# Reading a minibinder interface on a Bacillales TIR domain

The binder covers a surface of a TIR domain-containing protein from Bacillales where a helix, a β-strand and their neighboring loops lie together. The patch mixes hydrophobic side chains, charged groups and accessible backbone.

Target sequence: MENIILDKINKNNRNQIKYYRTLETASEIALNITALANAGGGFIVFGVKDNYTYLEIKGIGIDYNAKKILNELQLYCDKNIYKVSLYNEKRKMLIAIEVKGLKRKTLFNGRKYIMDQNMQPVIIKEKIFISHSSKDKKYGEALVKLLRGLGLQRNQIIFTSDDDYGIPLDMNIFEYLKAQINEGAYMIYLLSNNYYDSVACLNEMGAAWVVQNDYTVIGIPDFSFDNPKFSSGAIDPRRIGFTLDNKKRLVEFKNKILDRFQLQVDEADWNRILDEHIVSL

Starting design, a helical minibinder of 94 residues: SMTKNDVKKFIDYLYFALPLQETLAQIMEKAYEAIDQGQDEAALSLLQVALNLLYYGEIQNKREIFEEILAGIKKVDPENYDEYKKEVDEYLAQ

Backbone model:
């Protein structure tokens, strides 16, 4: 790792590298470290002025204040995801933070951040994965309608029976779904006899069980939780499931989703949506 | 023989492990060891970091230490010594 940073500076390169003239607060630096780690890693460099069309090495002092800020970073993020280094370029000191790329995204202050293409931290919107048999498509569509009514966006819902909620163009469906589970997608298991007859559904349940994804169990209206396949499967039987026509439990589910995804809904609008849902089953 | 990477690892370790006054003392000791061993490039790198610590840090006996740094620079980088001395003199005149 000799002169990678100097080469990037000389080439006006801003890919996976962020430049500052002066230090920021430990909290702000740690936010950038976390967002960069979630984006595959890179560098944060202090002592460089950004003149837009070129980068100018100005240098920075490695004084007590700098040392204090750099030592405080571990109060805000895992010290194992970054390494601080000092560079001397013709009497101009640079402070550089090398950030390790993480396969599994980490949190900053309870939220997942990622660096965007402008090297600004942005919040990652989490996704819901509806694990269902294609034979239960109509019940999955009803569930999608409820989730949209709660304020979830189309790009937050994975529902492979509907092209509007399917995988991105040119993606291998198996690899895409595996990646979404591994990134911690919230699972909804839409249980039925058809569900348990589907190898793909059981694979999804098993994968999410290993990753320990958060989840909700919803049966189709005719599903019985006394079913031996449910009690013998990977789902923790202490987690209470309910059927899609259970109005009382759907209110509890609504509150769980609103809290988990930081959403708000007009209660009158929700009650209308819920009533329409029950009628349409 | 001490490489640029060896100097960097040494400085990085000391800066985070020790108070700045002690970090400076260790850097100066290593710089003089490098001078005695004819390792001019390593010595110059160490002396340049010492200057940064003096310019920006709360360091005791700055004038005496600046004189020690300048004496080292005169031995290992005589072509640029006058530039270093002018910079130090301007700092001390403030």
């Amino acid at each position: 790792m000799e002169n990678i940073i100097l080469d990037k500076i000389n080439k006006n390169n801003r890919n996976q590298i962020k430049y500052y003239r002066t230090l920021e607060t430990a909290s702000e630096i740690a936010l950038n470290i976390t967002a960069l780690a979630n984006a595959g890693g890179g560098f944060i460099v202090f002592g460089v002025k950004d003149n837009y069309t070129y980068l100018e090495i100005k240098g920075i002092g490695i004084d007590y204040n700098a040392k204090k800020i750099l030592n405080e970073l571990q109060l805000y993020c895992d010290k194992n995801i970054y390494k601080v280094s000092l560079y001397n370029e013709k009497r101009k000191m640079l402070i550089a933070i090398e950030v390790k790329g993480l396969k599994r995204k980490t949190l900053f202050n309870g939220r997942k951040y990622i660096m965007d293409q402008n090297m600004q931290p942005v919040i990652i919107k989490e996704k819901i994965f509806i694990s269902h048999s294609s034979k239960d498509k109509k019940y999955g569509e009803a569930l999608v309608k409820l989730l949209r009514g709660l304020g979830l966006q189309r790009n937050q819902i994975i529902f492979t029976s509907d092209d509007d909620y399917g995988i991105p163009l040119d993606m291998n469906i198996f690899e895409y779904l595996k990646a979404q589970i591994n990134e911690g997608a919230y699972m909804i298991y839409l249980l039925s006899n058809n569900y348990y007859d589907s190898v793909a559904c059981l694979n999804e349940m098993g994968a999410a069980w290993v990753v320990q994804n958060d989840y909700t169990v919803i049966g189709i209206p005719d599903f019985s939780f006394d079913n031996p396949k449910f009690s013998s499967g990977a789902i923790d039987p202490r987690r209470i499931g309910f059927t899609l026509d259970n109005k009382k439990r759907l209110v509890e589910f609504k509150n769980k989703i609103l809290d988990r995804f930081q959403l708000q809904v007009d209660e009158a609008d929700w009650n209308r949506i819920l009533d329409e849902h029950i009628v349409s089953l | 023989s001490m490489t640029k990477n060896d100097v960097k690892k040494f400085i990085d370790y000391l800066y985070f492990a020790l108070p700045l006054q002690e970090t400076l003392a260790q850097i100066m000791e290593k710089a003089y060891e490098a001078i005695d061993q004819g390792q001019d490039e390593a010595a110059l790198s160490l002396l340049q970091v010492a200057l940064n610590l003096l310019y920006y840090g709360e360091i005791q006996n700055k004038r005496e230490i600046f004189e020690e740094i300048l004496a080292g620079i005169k031995k290992v980088d005589p072509e640029n010594y006058d530039e270093y001395k002018k910079e130090v003199d301007e700092y001390l005149a403030q």

All structures and effects on binding described here are computed rather than measured, and may be mistaken. Each variant makes one substitution in the reference, meaning the best design so far, and is compared with it. The starting design is the first reference.

## Tyr15 to Arg

With arginine replacing Tyr15 in the binder's first helix, predicted affinity is far lower. The tyrosine lies against target Ile62, Lys67 and Leu86 and hydrogen-bonds to the backbone of Asp63 and Lys67. The variant cannot be placed reliably on the target, perhaps because a flexible, positive side chain is a poor replacement for a ring beside a lysine.

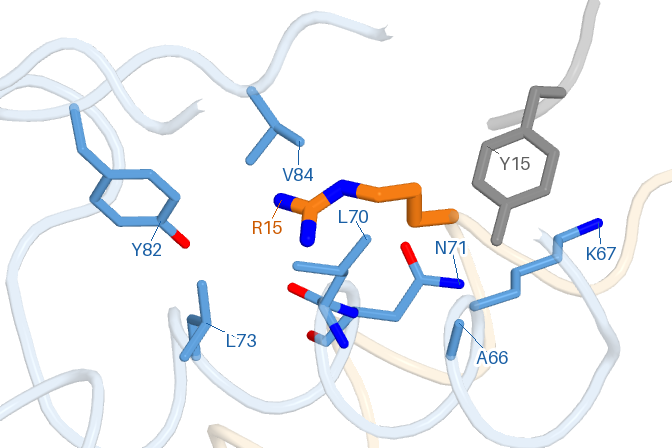
Tyr15 to Arg, overlaid on the reference pose near target Lys67, Leu70 and Asn71, with the old side chain gray, the new one orange and target residues blue. In every panel, a dashed line is a polar contact in that particular model; the text counts only contacts that most of the models share.

## Asp12 to Phe

Changing Asp12 to Phe, also in helix 1, gives a variant that underperforms in silico by a wide margin. The aspartate touches target Ser85 and hydrogen-bonds to the backbone of Leu86. No dependable binding arrangement emerges with phenylalanine, whose ring cannot make that bond and is probably too bulky so close to the strand.

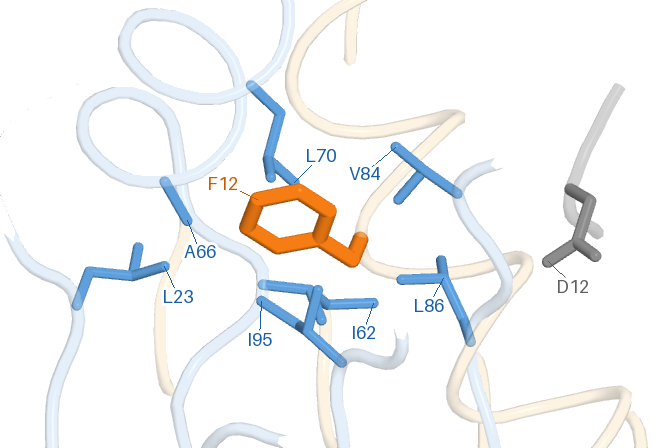
Asp12 to Phe, overlaid on the reference pose, with target Leu70, Val84 and Leu86 among the residues shown.

## Glu87 to Arg

Predicted affinity is much lower when Glu87, in binder helix 5, becomes arginine. The glutamate forms a salt bridge with target Arg91. The variant's position on the target is uncertain, but repulsion between the two arginines is a reasonable inference.

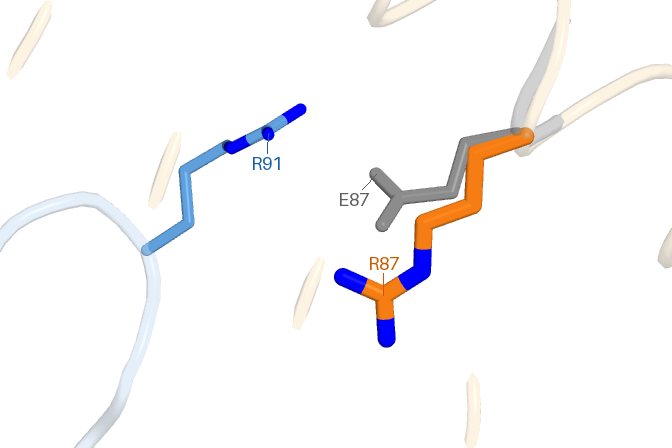
Glu87 to Arg, overlaid on the reference pose beside target Arg91.

## Glu83 to Phe

One turn earlier in that helix, Glu83 to Phe also underperforms heavily in silico, leaving the starting design as the reference. Binder Glu83 makes its own salt bridge to target Arg91, and the variant yields no trustworthy complex. The cause could be the lost charge pair, the large hydrophobic ring in a polar setting, or both.

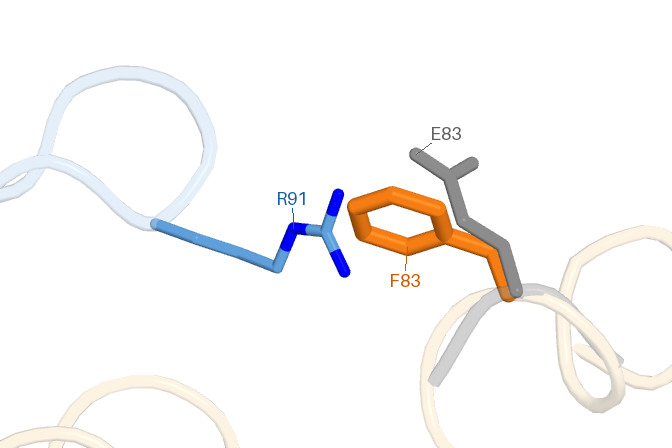
Glu83 to Phe, overlaid on the reference pose beside target Arg91.

## Asp12 to Thr

Threonine in place of binder Asp12 gives far higher predicted affinity, and this variant becomes the reference. Thr12 keeps a hydrogen bond to the backbone of target Leu86 while giving up the contact with Ser85. Nearby, binder Ile11 now meets target Leu86, and binder Phe16 reaches target Asn71. The hydrogen bond from binder Lys8 to target Ser85 disappears, as does the contact between binder Asn52 and target Met93.

A small, neutral hydroxyl side chain plausibly satisfies the strand's backbone without the cost of partly burying a charge. Unlike phenylalanine, it may also leave room for the helix to settle closely.

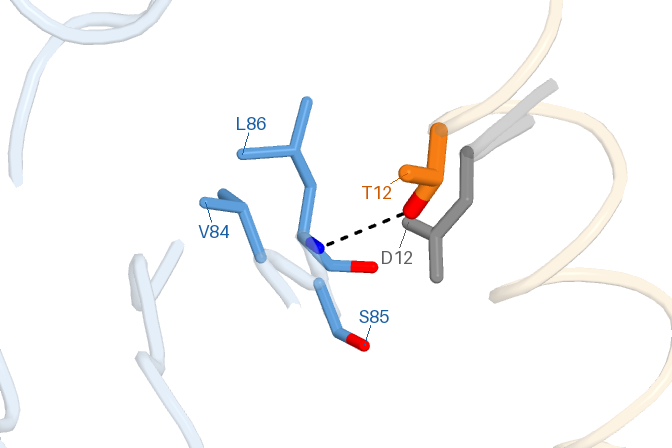
Asp12 to Thr alongside target Val84, Ser85 and Leu86.

## Lys8 to Ile

On the Thr12 reference, Lys8 to Ile in helix 1 leaves predicted affinity about the same and is not carried forward. In this reference the lysine touches target Met1, Ser85 and Tyr87 and forms a salt bridge with Glu2. Isoleucine keeps only the Tyr87 contact, while binder Asn52 regains target Met93. The lysine's extra interactions seem to contribute little or to be easily offset.

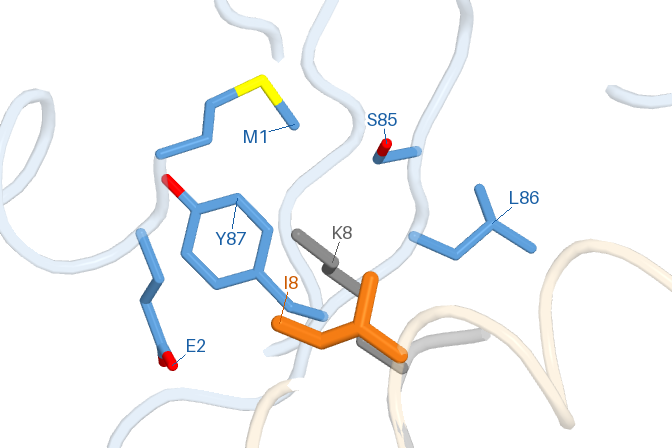
Lys8 to Ile with target Met1, Glu2, Ser85 and Tyr87.

## Phe16 to Gln

Replacing Phe16 of helix 1 with glutamine makes predicted affinity much lower. The ring rests against target Leu70, Asn71 and Val84, spanning helix and strand, and without it the binder has no well-defined placement. A polar amide probably covers this largely hydrophobic patch poorly.

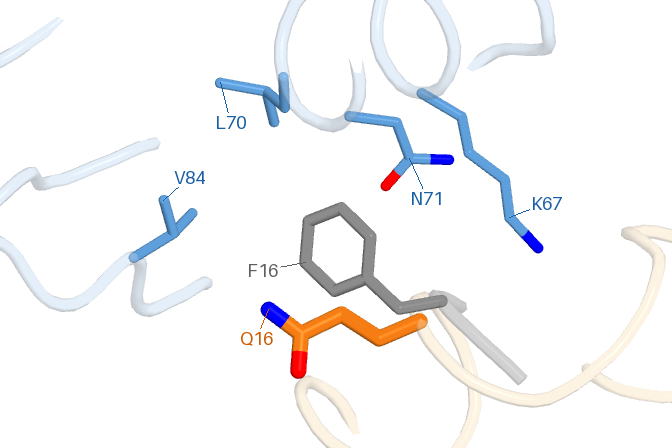
Phe16 to Gln with target Lys67, Leu70, Asn71 and Val84.

## Asn52 to Phe

In binder helix 3, Asn52 to Phe greatly underperforms the reference in silico. The asparagine hydrogen-bonds to the backbone of target Ile60 and Ile62, whereas phenylalanine leans on target Arg91, Lys92 and Met93. Binder Tyr15 gains a hydrogen bond to the backbone of target Ile62, and binder Leu20 loses target Tyr64. The new contacts apparently cannot replace an amide matched to the loop's backbone.

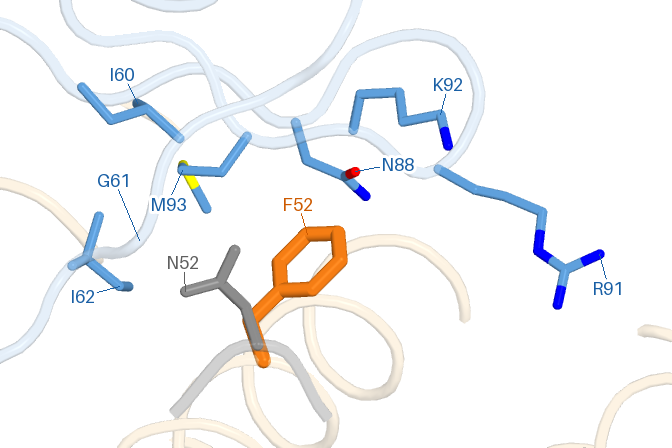
Asn52 to Phe with target Ile60 through Ile62 and Arg91 through Met93.

## Tyr15 to Asn

Predicted affinity is far lower with asparagine in place of binder Tyr15. No reliable complex is available to inspect, but asparagine seems too short to reproduce the tyrosine's packing against target Ile62, Lys67 and Leu86 or its reach to the backbone of Asp63. Since both a long, charged replacement and a short, neutral one fare poorly, the aromatic ring with its hydroxyl is likely what matters.

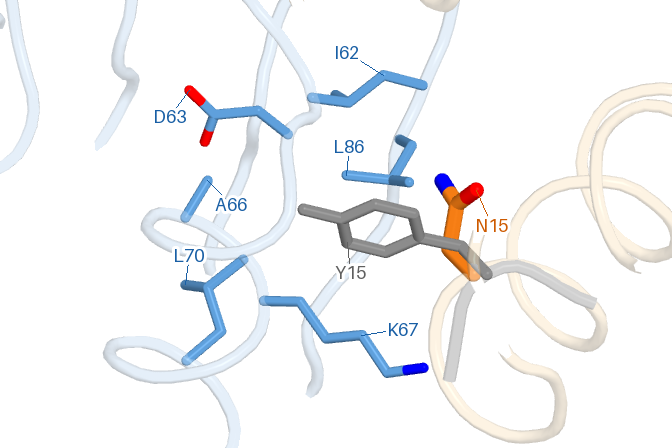
Tyr15 to Asn, overlaid on the reference pose near target Ile62, Asp63, Lys67 and Leu86.

## Glu87 to Asn

The binder with Glu87 changed to Asn performs on a par with the reference in silico, so glutamate stays. The salt bridge to target Arg91 goes, and asparagine finds no lasting partner. Target Asn88 trades its hydrogen bond with binder Gln48 for one with the backbone of binder Ser45. Binder Tyr15 adds a bond to the backbone of target Ile62, and binder Asn52 touches target Met93.

This salt bridge therefore looks dispensable. The earlier penalty for arginine probably comes from adding a large, positive side chain more than from removing a negative one.

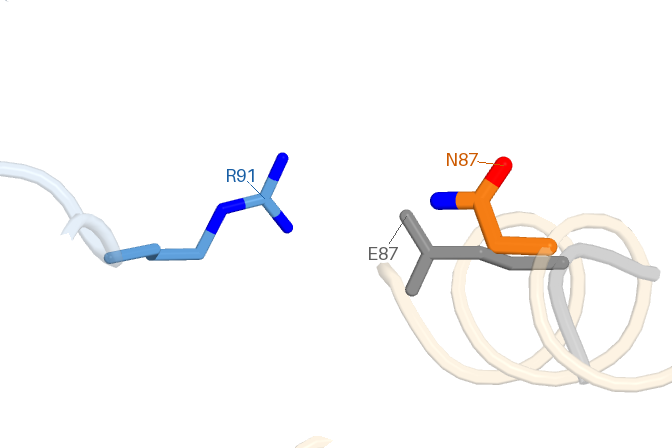
Glu87 to Asn with target Arg91.

## Val49 to Met

Substituting methionine for Val49 in helix 3 gives much lower predicted affinity. Valine sits against target Met93. Methionine retains that contact and extends to target Tyr87, while binder Ile11 loses touch with target Leu86. These small changes do not readily explain so large a drop, though a longer, more flexible chain may fit the space badly.

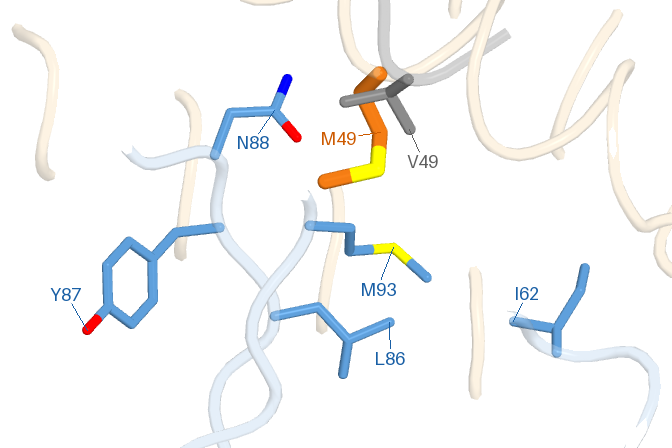
Val49 to Met with target Leu86, Tyr87, Asn88 and Met93.

## Pro19 to Trp

Pro19 to Trp, in the loop between the binder's first two helices, underperforms severely in silico. The proline only grazes target Lys67, yet the variant has no dependable position on the target. Direct contact explains little here. Proline may instead shape the loop so that the backbone of binder Leu18 can hydrogen-bond to target Lys67, or tryptophan may simply be too large.

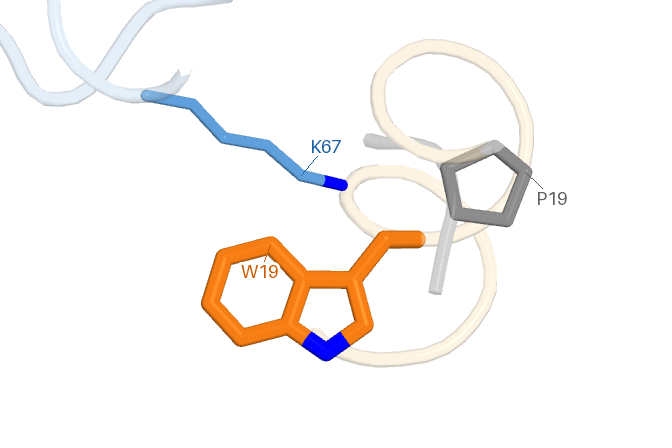
Pro19 to Trp, overlaid on the reference pose beside target Lys67.

## Leu53 to Val

Shortening Leu53 to Val in helix 3 leaves predicted affinity far lower. Leucine reaches target Ile62, but valine makes no persistent contact with the target. Binder Leu20 also loses target Tyr64, although binder Asn52 picks up target Met93. Hydrophobic character alone appears insufficient when the side chain cannot span the gap.

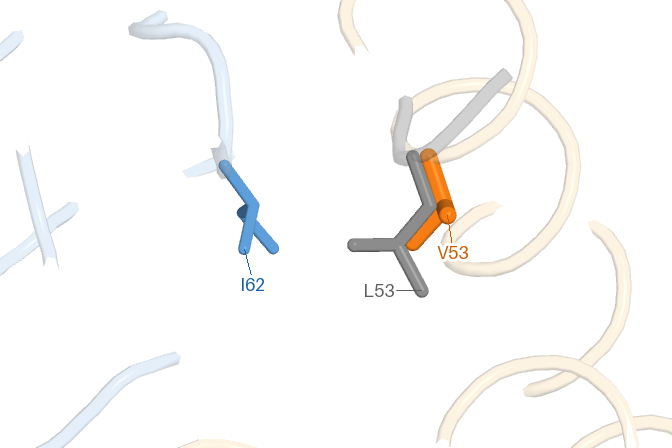
Leu53 to Val with target Ile62.

## Val49 to Ile

With isoleucine replacing binder Val49, predicted affinity is essentially unchanged, and the reference keeps valine. The contact with target Met93 persists. Binder Phe16 gains target Leu86 as binder Ile11 loses it, and binder Tyr84 adds a hydrogen bond to target Arg91.

Methionine here also costs the Ile11 contact, so that loss alone is unlikely to explain its result. Shape is a better candidate: valine and isoleucine are both compact and β-branched, and methionine is neither.

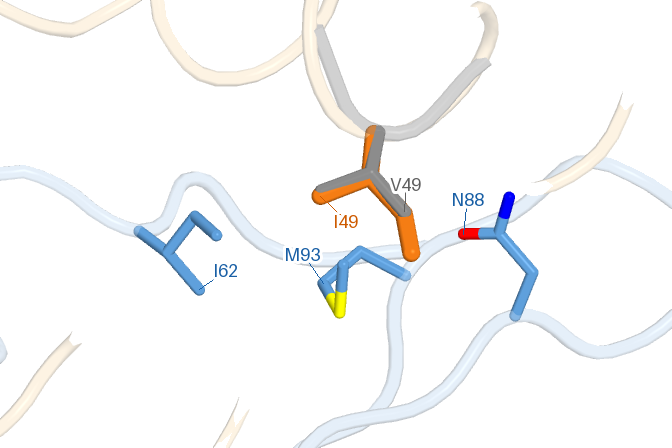
Val49 to Ile with target Ile62, Asn88 and Met93.

## Glu29 to Lys

Glu29 to Lys, in binder helix 2, outperforms the reference in silico and is carried forward with Thr12. Neither side chain makes a sustained contact with the target, and no contacts change elsewhere, so the interface does not explain the gain. Longer-range electrostatics or an effect on the binder's own fold is possible, but both are conjecture.

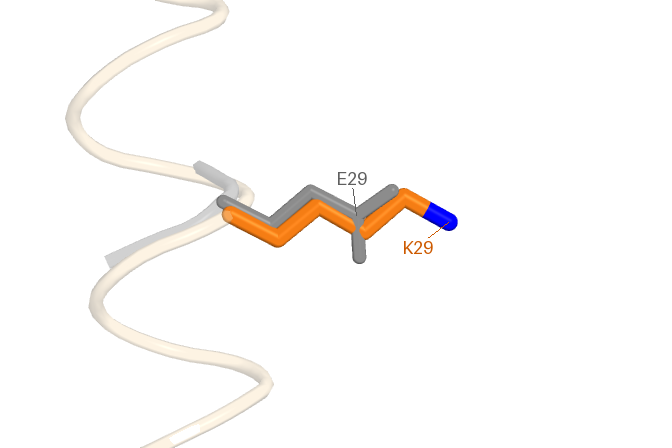
Glu29 to Lys, with no target residue near enough to show.

## Asn52 to Gln

Against the reference carrying Thr12 and Lys29, Asn52 to Gln has much lower predicted affinity. Glutamine touches target Met93 but makes neither hydrogen bond to the backbone of Ile60 and Ile62. Binder Gln48 and Val49 lose their packing against target Arg91 and Asn88, respectively, while binder Phe16 gains target Leu86. The amide is the same, which suggests that one extra methylene is enough to put it out of register.

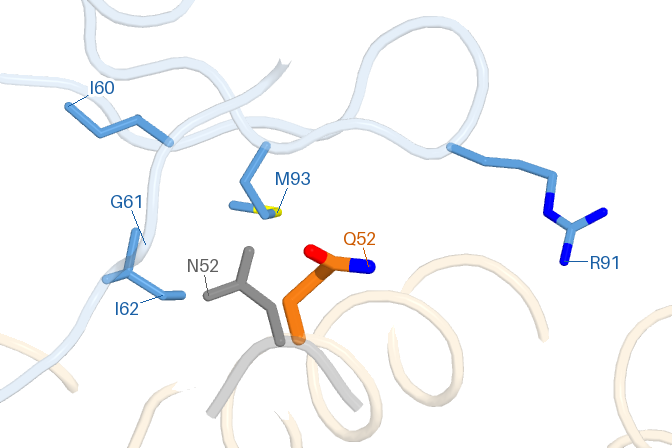
Asn52 to Gln with target Ile60, Ile62, Arg91 and Met93.

## Asn52 to Lys

Lysine in place of binder Asn52 underperforms by a large margin in silico. It hydrogen-bonds to the backbone of target Arg91 instead of Ile60 and Ile62, and a new bond from binder Tyr15 to the backbone of target Ile62 does not appear to compensate. Phenylalanine, glutamine and lysine all find other contacts while abandoning the same backbone bonds, which points to that loss as the shared cause.

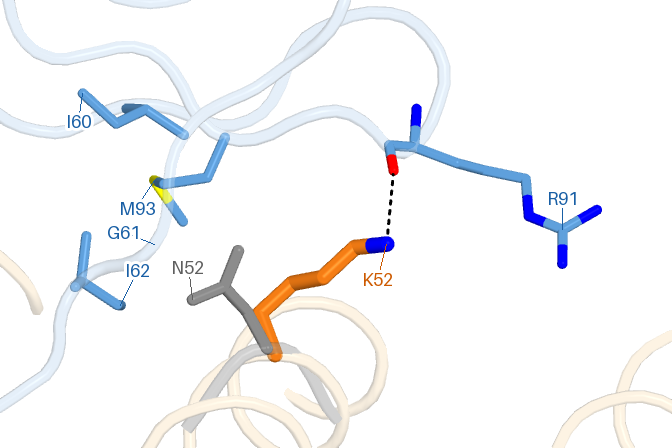
Asn52 to Lys with target Ile60, Ile62, Arg91 and Met93.

## The design with Asp12 to Thr and Glu29 to Lys

The best design in the series carries Asp12 to Thr and Glu29 to Lys. Its predicted affinity is far higher than that of the starting design, and its interface is modelled with confidence.

Final sequence: SMTKNDVKKFITYLYFALPLQETLAQIMKKAYEAIDQGQDEAALSLLQVALNLLYYGEIQNKREIFEEILAGIKKVDPENYDEYKKEVDEYLAQ

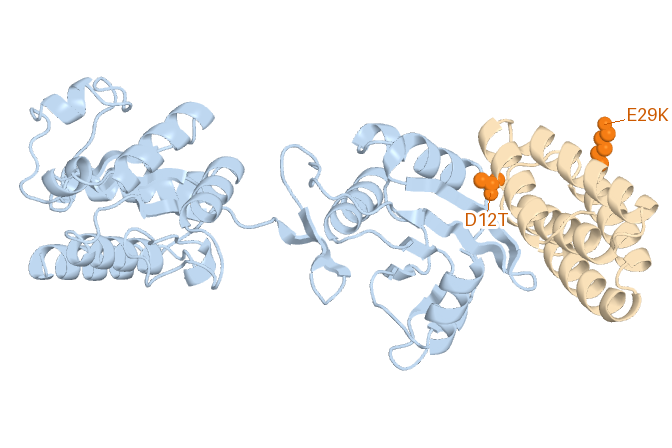
The whole final complex, with the target pale blue, the binder pale orange and the side chains that differ from the start, Thr12 and Lys29, as orange spheres.

## What this target wants from a binder

On binder helix 1, the predictions favor two aromatic residues: Tyr15 for packing and backbone hydrogen bonds around target Lys67, and Phe16 over target Leu70 and Val84. At binder position 12 they favor threonine, a small, neutral partner for the backbone of target Leu86.

On helix 3, the preference is for exact length and shape. Binder Asn52 bonds to the backbone of target Ile60 and Ile62, binder Leu53 reaches target Ile62, and valine or isoleucine at binder position 49 sits against target Met93. Facing target Arg91, the predictions support keeping binder Glu83, while position 87 accepts glutamate or neutral asparagine. Elsewhere in the binder they favor Pro19 and Lys29, and allow lysine or isoleucine at position 8.

The binder substitutions to avoid, on this computed evidence, are those that remove the rings at 15 or 16, put bulky aromatics at 12, 19 or 83, replace Asn52 with something larger, shorten Leu53, or introduce methionine at 49 or arginine at 87.